# Designing a minibinder against an MmcQ/YjbR family protein

The target was an MmcQ/YjbR family DNA-binding protein from Odoribacter, possibly a single domain of it.

Target sequence: MCNFALMNIEELREFCLSLEHVEETMPFEEEILVFKVCKKWFCLVFLKGNLRINIKCASDEIVEMREMFPAVSPGFHMNKNYWNTVLIDGSISDSMLKVWIRKSYKLVIAGLTKREKMQWGL

Its site combined a hydrophobic patch (Ile32, Trp41, Leu44, Phe46) with loops carrying Pro27, Phe28, His77 and Met78. Lys40, Lys56 and the stretch from Ala110 to Lys117 added positive charge.

The binder was a 70-residue minibinder that met this site mainly through helix 1.

Starting sequence: NQELEDELEDLQKQLNFEKDELDNSYFLLKIALEKGSSKAPGIQQKIAETKIKIAKTTIKIIKVKIKLGQ

This is the structural model for those sequences.
């Protein structure tokens, strides 16, 4: 086993913050990092226990992801119609995690009003 | 009627965002209660405020739908 094969908290932070209009918040110090795009949540990172993230998923993908990937489960403490939890245990590649995080980001942007899109230059 | 259809679409997106805010606040409340955090009352206040926003946006949606003949 080599730790560089698992995405860690710093790599997750770096990737999320590389996306435009993203801010990081820590509403409960030492518990959760929350990444927002245009003030809206798209990715949460759980800092205690096994490394996990919550991401938004499209309605036509969300159940299939849970069925296909043992590391994917209904969003912990979130609306399970919109959120999945992904366990970062090595079974999901770094590249696939980045794809899923970017999809979550894009889903949130797609939900912005015309006024919000104008406000953020989108 | 295109202006009304565009307004309706934006109001529906705003409502979805407000429902997301409500869900986010319930997530934070669950964490606060698990930890015994003094943050719980503030989160409960945010929940109440968000419910008011949702009600207001819902009324706006109804008004636009009436103008569209729904």
């Amino acid at each position: 086993m080599c730790n560089f094969a698992l995405m860690n908290i710093e790599e997750l932070r770096e990737f999320c913050l590389s996306l435009e209009h993203v801010e990081e918040t820590m509403p409960f110090e030492e518990e959760i990092l929350v990444f927002k795009v245009c003030k809206k949540w798209f990715c949460l990172v759980f800092l205690k226990g096994n490394l996990r993230i919550n991401i938004k998923c499209a309605s036509d993908e969300i159940v299939e992801m849970r069925e296909m990937f043992p590391a994917v489960s209904p969003g912990f403490h979130m609306n399970k119609n919109y959120w999945n939890t992904v366990l970062i245990d090595g079974s999901i590649s770094d590249s696939m995690l980045k794809v899923w995080i970017r999809k979550s980001y894009k889903l949130v942007i797609a939900g912005l009003t015309k006024r919000e899109k104008m406000q953020w230059g989108l | 009627n295109q202006e009304l259809e565009d307004e309706l679409e934006d109001l529906q997106k705003q409502l979805n965002f407000e429902k997301d805010e409500l869900d986010n606040s319930y997530f934070l409340l669950k964490i606060a209660l698990e930890k015994g955090s003094s943050k719980a009352p503030g989160i409960q206040q945010k929940i109440a405020e968000t419910k008011i926003k949702i009600a207001k946006t819902t009324i706006k949606i109804i008004k636009v739908k009436i103008k569209l003949g729904q």

Nothing was measured experimentally: all structures and binding effects were computational predictions. Each variant was built on, and compared with, the current lead, the best design up to that point. Mutations always refer to the binder.

## 1. Positions 24, 28 and 37

With p.Asn24Asp, p.Leu28Ile and p.Ser37Ile, predicted affinity fell. In the starting design, Asn24 and Leu28 of helix 1 rested against the target's Trp41, Leu28 also reached Pro27 and Phe28, and loop residue Ser37 grazed Phe28. The variant could not be placed reliably. A charge beside Trp41 or a β-branched helix residue may have been unfavorable, but neither was tested alone.

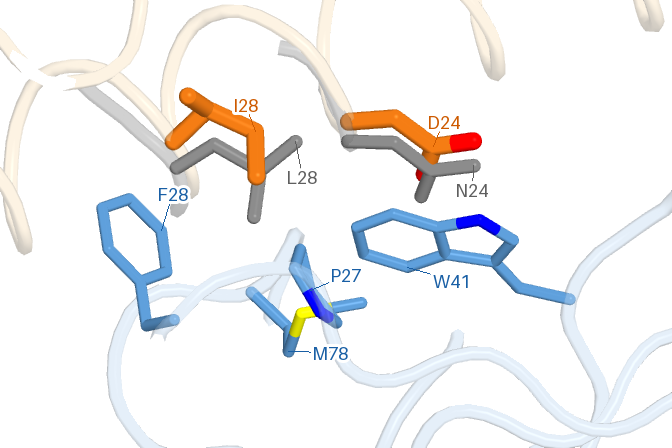
Binder mutations p.Leu28Ile and p.Asn24Asp near target Pro27, Phe28, Trp41 and Met78, with old side chains gray, new ones orange and target residues blue. The close-ups each come from a single predicted structure, whose polar contacts are dashed; only those that persist from model to model count as bonds in the text.

## 2. Positions 10 and 28

The pair p.Asp10Leu and p.Leu28Met was predicted to bind worse. Asp10, in helix 1, had lain against the target's Thr113 and Lys114 and hydrogen-bonded to the Lys114 backbone. Leucine could not form that bond, and methionine was more flexible than the leucine beside Trp41. With no dependable pose, these explanations remained tentative.

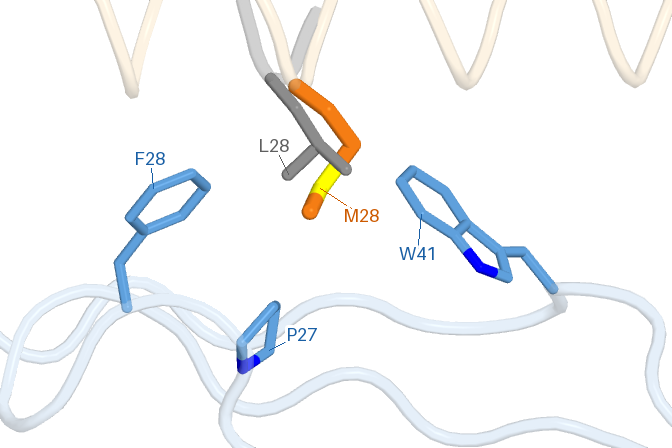
The p.Leu28Met mutation beside target Pro27, Phe28 and Trp41.

## 3. Positions 13, 24 and 39

Combining p.Lys13Ser, p.Asn24Phe and p.Lys39Val reduced predicted binding. Phe24 spread across the target's hydrophobic patch to His77 and Met78, but the binder shifted. Ser13 and Val39 (helix 2) lacked the lysines' hydrogen bonds to the backbones of target Leu112 and Pro27. Also lost were the binder-to-target salt bridges Asp6–Lys114 and Asp20–Lys56 and the Asp23–Asn79 hydrogen bond. The new contacts apparently did not repay these polar losses.

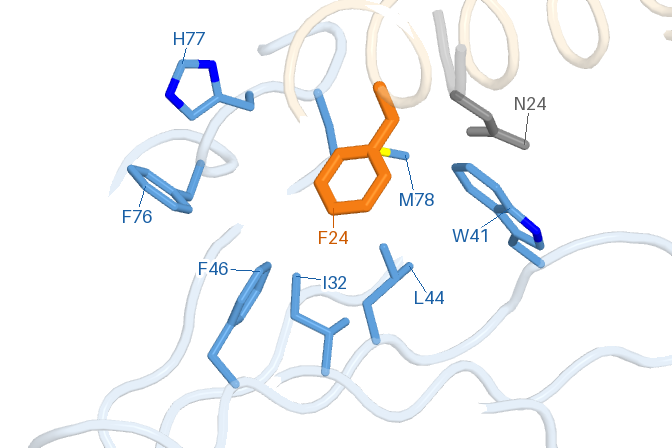
The p.Asn24Phe mutation among target Ile32, Trp41, Leu44, Phe46, Phe76, His77 and Met78.

## 4. Positions 19 and 40

Predicted affinity rose with p.Lys19Ile and p.Ala40Val, and this variant became the current lead. Neither position 19 in helix 1 nor position 40 in helix 2 touched the target steadily, before or after. Contacts therefore did not explain the gain, although larger hydrophobic surfaces might have steadied the binder's own fold.

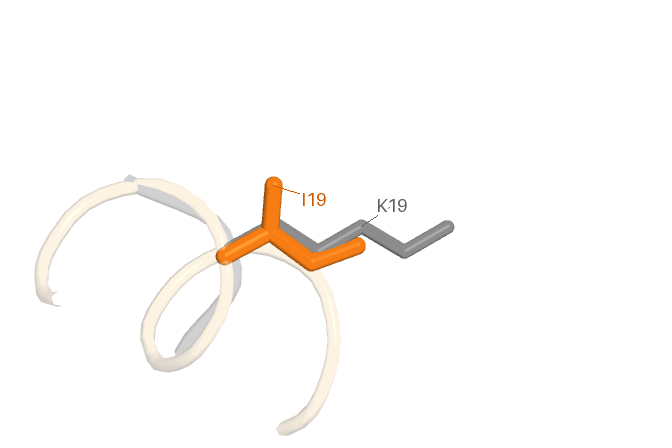
The p.Lys19Ile mutation, with no target residue close enough to draw.

## 5. Position 14

The single mutation p.Gln14Glu improved predicted binding and was carried forward. Both side chains only brushed the target's Thr113 from helix 1. With no new contact to credit, one possibility was longer-range attraction between glutamate and this lysine-rich part of the target.

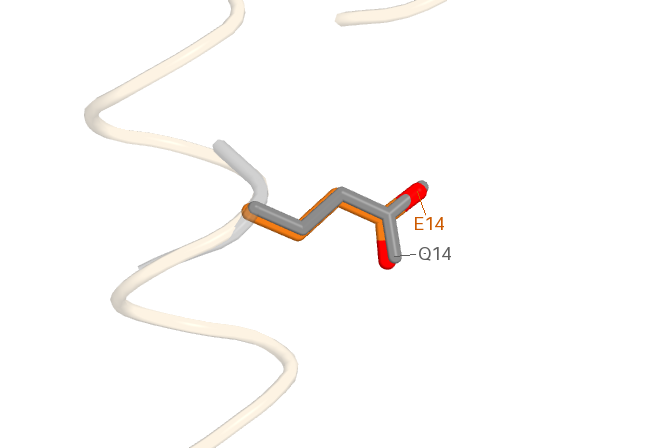
The p.Gln14Glu mutation, with no target residue within drawing range.

## 6. Position 27

After p.Phe27Thr, the binder was far less likely to bind, by the model. From the middle of helix 1, Phe27 had nestled among the target's Ile32, Trp41, Leu44, Phe46, His77 and Met78. Threonine hydrogen-bonded to the His77 backbone but no longer reached Ile32, Leu44 or Phe46. The small polar side chain probably left this hydrophobic pocket underfilled.

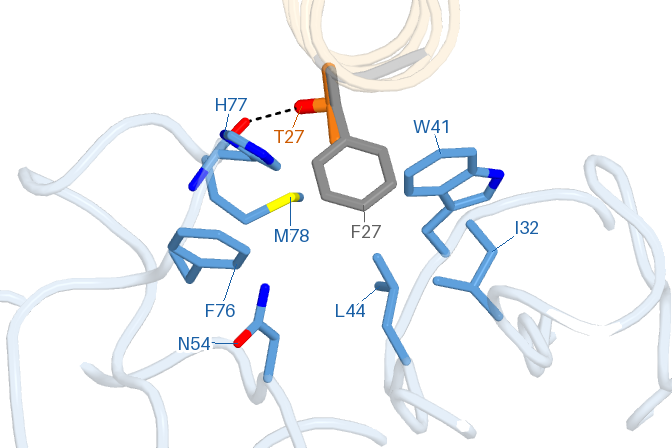
The p.Phe27Thr mutation amid target Ile32, Trp41, Leu44, Asn54, Phe76, His77 and Met78.

## 7. Position 43

Introducing p.Ile43Phe made predicted affinity fall steeply. Ile43, in helix 2, had only skimmed the target's Phe28, whereas phenylalanine settled against it. The added contact did not account for the loss; the bulky ring may have fitted poorly against the binder's own helices.

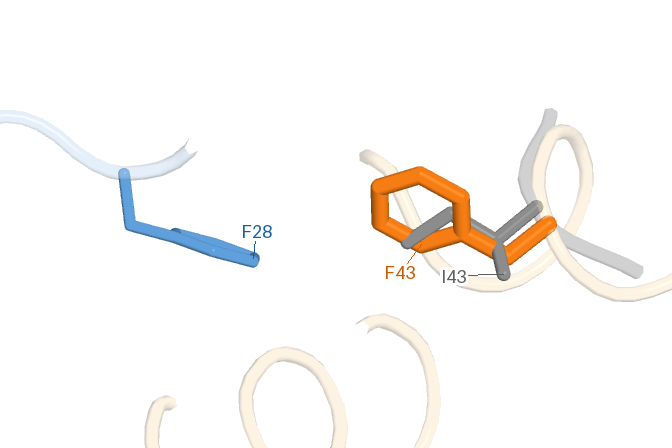
The p.Ile43Phe mutation next to target Phe28.

## 8. Positions 10, 17 and 30

Together, p.Asp10Leu, p.Phe17Tyr and p.Lys30Ala were predicted to impair binding severely. Leu10 lost its hold on the target's Thr113 and Lys114, and Tyr17 only grazed Lys40, where Phe17 had rested. Ala30 still met His77. The binder's Asp6 and Lys13 also lost their bonds to Lys114 and Leu112, suggesting that the start of helix 1 had loosened.

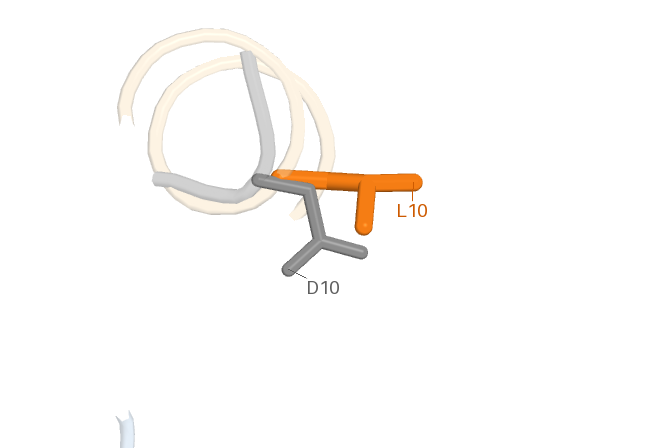
The p.Asp10Leu mutation, with the old binder laid onto the new pose and no target residue near enough to draw.

## 9. Positions 20, 23 and 31

Predicted binding was essentially unchanged by p.Asp20Glu, p.Asp23Tyr and p.Ile31Val, so the current lead stayed. Along helix 1, Glu20 kept the salt bridge to the target's Lys56 and added a hydrogen bond to Trp83. Tyr23 leaned on Asn79 instead of hydrogen-bonding to it, Val31 kept Phe28 but lost Ile32, and the binder's Glu34 lost its bond to His77. Gains and losses may have cancelled.

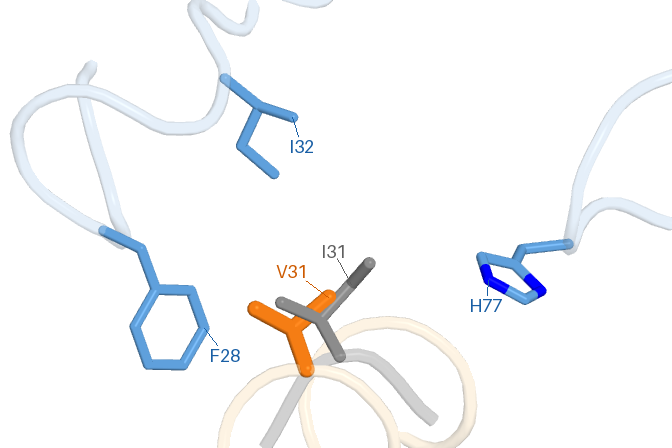
The p.Ile31Val mutation near target Phe28, Ile32 and His77.

## 10. Positions 13 and 24

The variant carrying p.Lys13Phe and p.Asn24Ser was predicted to bind much worse. Lys13 had lain along the target's Gly111 and Thr113 and bonded to the Leu112 backbone, while Phe13 met Glu116 instead. Ser24 still touched Trp41, but the binder's Asp10 lost Thr113 and Lys114. The ring may have displaced this end of helix 1, though serine's share was unknown.

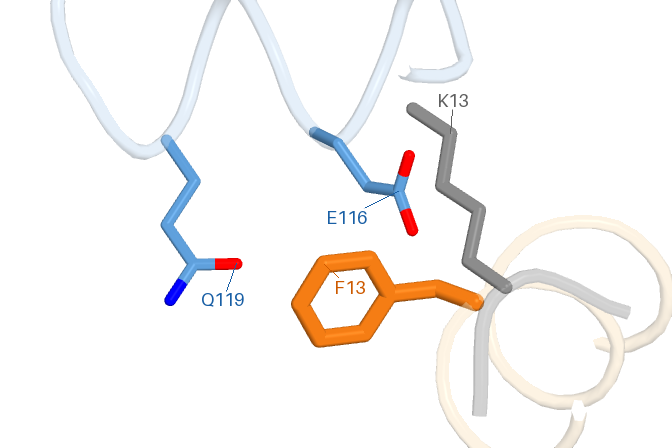
The p.Lys13Phe mutation near target Glu116 and Gln119, with the old binder laid onto the new pose.

## 11. Positions 32 and 43

With p.Ala32Leu and p.Ile43Tyr, predicted binding was greatly reduced. Ala32 in helix 1 had sat against the target's Phe28, with Ile43 at its fringe. The model found no trustworthy placement for the variant. Both mutations added bulk around the same ring, so crowding was plausible, consistent with variant 7.

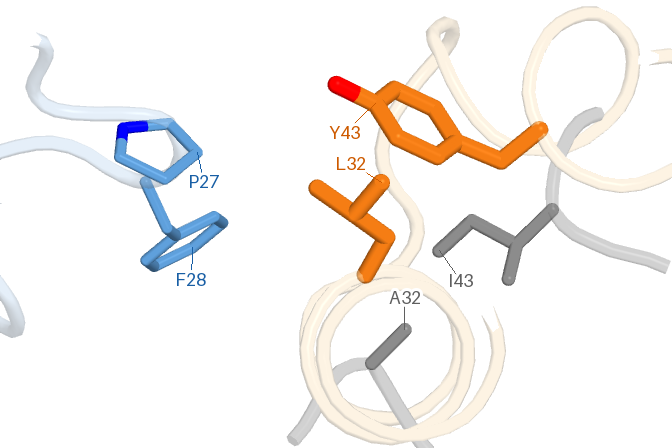
The p.Ala32Leu and p.Ile43Tyr mutations beside target Pro27 and Phe28.

## 12. Position 34

The charge reversal p.Glu34Lys was predicted to impair binding. Glu34, near the end of helix 1, had hydrogen-bonded to the target's His77, while lysine found no lasting partner. A carboxylate likely suited the histidine better. Variant 9 had lost this bond without a net penalty, however, so the positive charge itself may have contributed.

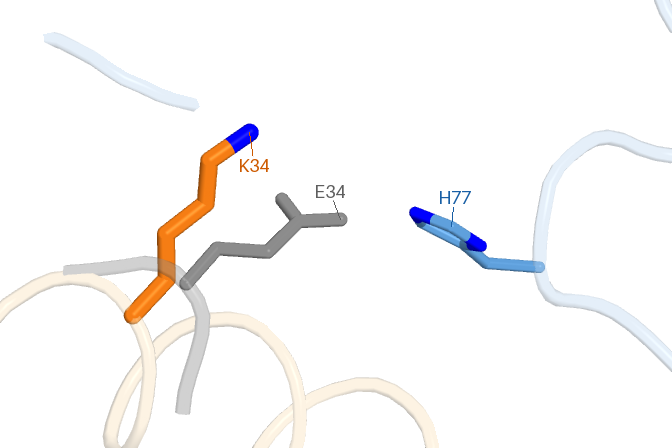
The p.Glu34Lys mutation near target His77.

## 13. Position 13

Predicted affinity held about level with p.Lys13Leu, which was not retained. Leucine preserved the contacts with the target's Gly111 and Thr113. It gave up the hydrogen bond to the Leu112 backbone but also removed a positive charge near Lys117, and these effects may have balanced.

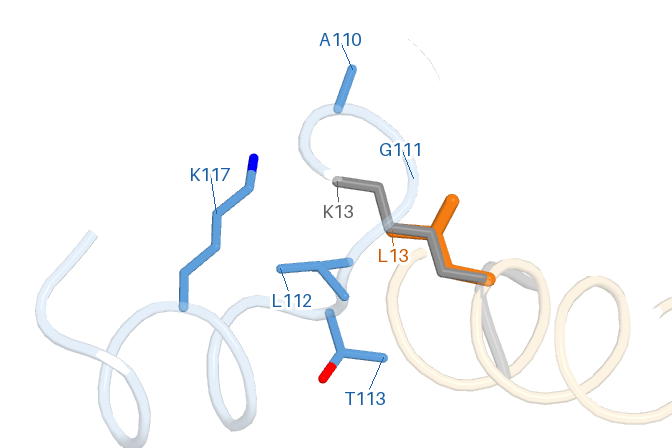
The p.Lys13Leu mutation alongside target Ala110, Gly111, Leu112, Thr113 and Lys117.

## 14. Positions 12, 17 and 36

The combination of p.Gln12Glu, p.Phe17Leu and p.Gly36Ser was predicted to bind better and became the current lead. Leu17 kept the contact with the target's Lys40 and added Leu112, while the binder's Lys13 slipped off Gly111. Positions 12 (helix 1) and 36 (loop) had no steady target contact in either form. Leucine may have fitted better than the ring, but no mutation could be credited individually.

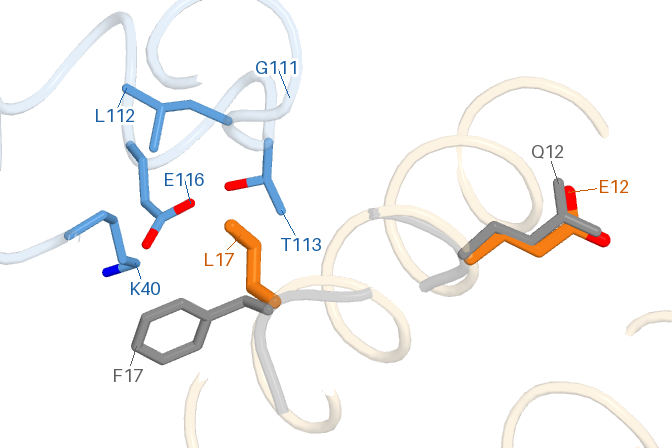
The p.Phe17Leu and p.Gln12Glu mutations, with target Lys40, Gly111, Leu112, Thr113 and Glu116.

## 15. Positions 10, 27 and 30

Predicted affinity fell sharply with p.Asp10Lys, p.Phe27Leu and p.Lys30Arg. The original residues had engaged the target's Lys114, hydrophobic pocket and His77, respectively. The variant's pose was too uncertain to interpret, but repulsion from Lys114 and a smaller pocket residue were both plausible causes.

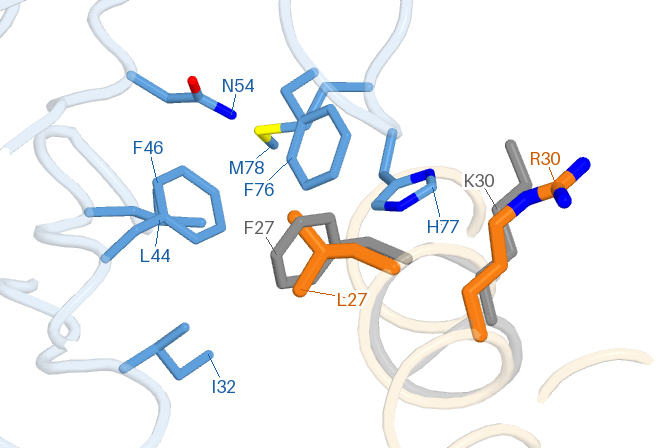
The p.Phe27Leu and p.Lys30Arg mutations near target Ile32, Leu44, Phe46, Asn54, Phe76, His77 and Met78.

## 16. Positions 6, 35 and 37

Mutations p.Asp6Glu, p.Lys35Phe and p.Ser37Ala left the binder less likely to bind, by the model. Glu6 preserved the salt bridge to the target's Lys114. At the other end of helix 1, Phe35 touched target Glu31 but could not replace lysine's salt bridge to it. Ala37 lost its slight contact with Phe28, and the binder's Glu34 let go of His77. The missing polar interactions offered a likely explanation.

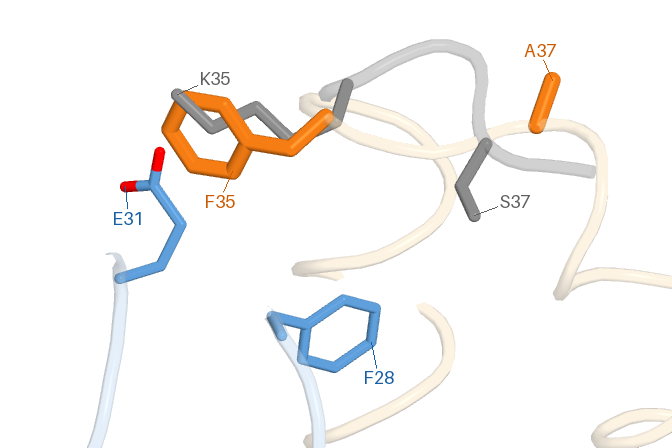
The p.Lys35Phe and p.Ser37Ala mutations near target Phe28 and Glu31.

## 17. Positions 27 and 28

Exchanging neighbors through p.Phe27Leu and p.Leu28Phe markedly reduced predicted binding. Leu27 retained only the target's Trp41 and His77, while the new ring at position 28 kept leucine's partners and added Val34. Hydrogen bonds to Asn79 and His77 also disappeared. Composition was identical, suggesting that it mattered which position supplied the ring.

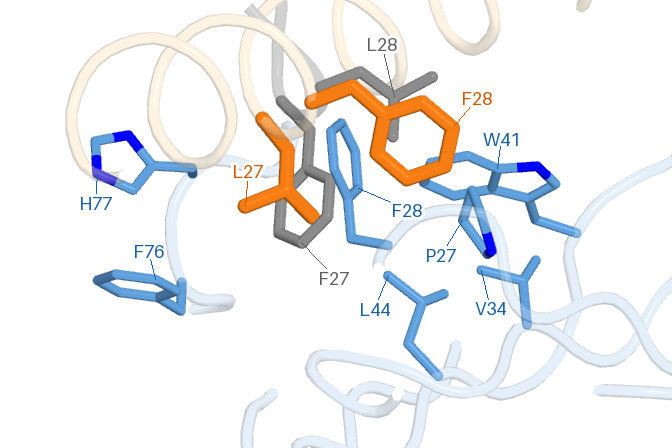
The p.Phe27Leu and p.Leu28Phe mutations among target Pro27, Phe28, Val34, Trp41, Leu44, Phe76 and His77.

## 18. Positions 27, 31 and 35

Substituting p.Phe27Tyr, p.Ile31Val and p.Lys35Arg produced a variant predicted to bind far worse. Tyr27 lost the target's Phe46 and Met78, Val31 lost Ile32, and Arg35 lay against Phe28 instead of pairing with Glu31. Since Val31 had appeared in the neutral variant 9, suspicion fell more on the lost salt bridge and on tyrosine's hydroxyl in a hydrophobic pocket.

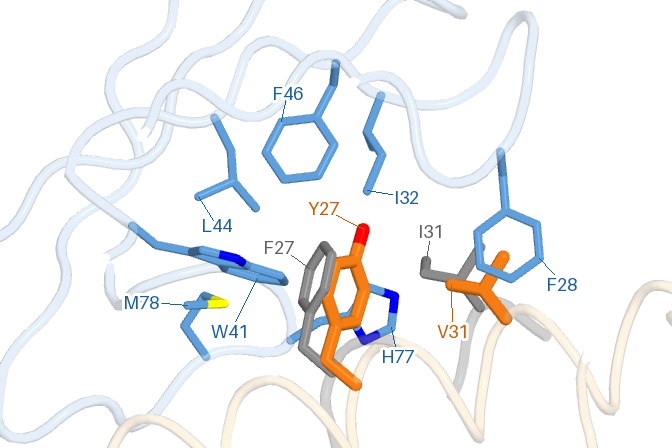
The p.Phe27Tyr and p.Ile31Val mutations amid target Phe28, Ile32, Trp41, Leu44, Phe46, His77 and Met78.

## 19. Positions 32 and 37

A large fall in predicted affinity followed p.Ala32Arg and p.Ser37Leu. Arg32 still touched the target's Phe28, but Leu37 made no stable contact. The binder's Leu28 and Lys39 lost that ring, and Lys35 moved onto it from Glu31. As in variant 11, extra bulk may have disturbed the close fit around Phe28.

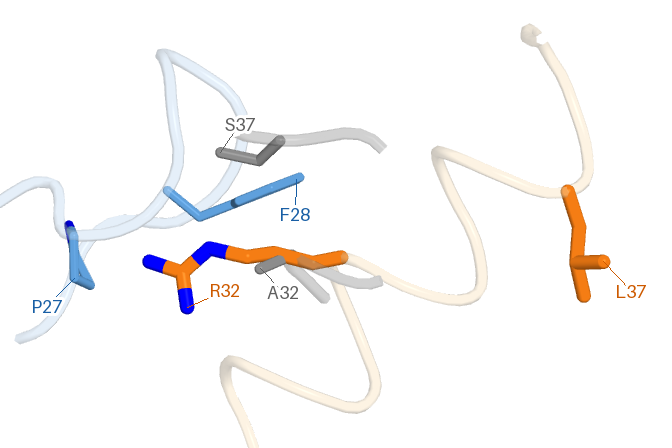
The p.Ala32Arg and p.Ser37Leu mutations beside target Pro27 and Phe28.

## The resulting design

Variant 14 was the best overall, carrying p.Gln12Glu, p.Gln14Glu, p.Phe17Leu, p.Lys19Ile, p.Gly36Ser and p.Ala40Val. It was predicted to bind far better than the starting design, with a confidently modelled interface. Among the mutated residues, only Leu17 contacted the target steadily.

Final sequence: NQELEDELEDLEKELNLEIDELDNSYFLLKIALEKSSSKVPGIQQKIAETKIKIAKTTIKIIKVKIKLGQ

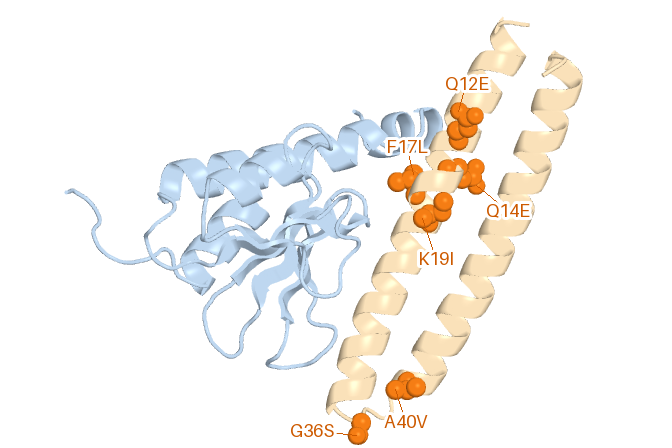
The final complex, with the target pale blue, the binder pale orange and side chains differing from the start as orange spheres.

## What the predictions favored

At the center, the predictions favored phenylalanine at binder position 27, filling the pocket lined by target Ile32, Trp41, Leu44 and Phe46. Every variant with a smaller or more polar replacement fared much worse, although only threonine was tested alone. Around the target's Trp41 and Phe28, they favored keeping the binder's Asn24, Leu28, Ile31 and small Ala32, and avoiding added bulk at positions 32 and 43.

Toward the edges, they favored complementary polar partners: acids at binder positions 6 and 10 for target Lys114, at 20 for Lys56 and at 34 for His77, with Lys35 for target Glu31 and Lys39 for the Pro27 backbone. Much of this evidence came from combined mutations. Position 13 accepted lysine or leucine, and leucine at 17 belonged to the best combination.

Overall, the predictions favored preserving the central fit and refining its surroundings, including residues with little or no target contact, over trading polar bonds for more hydrophobic surface.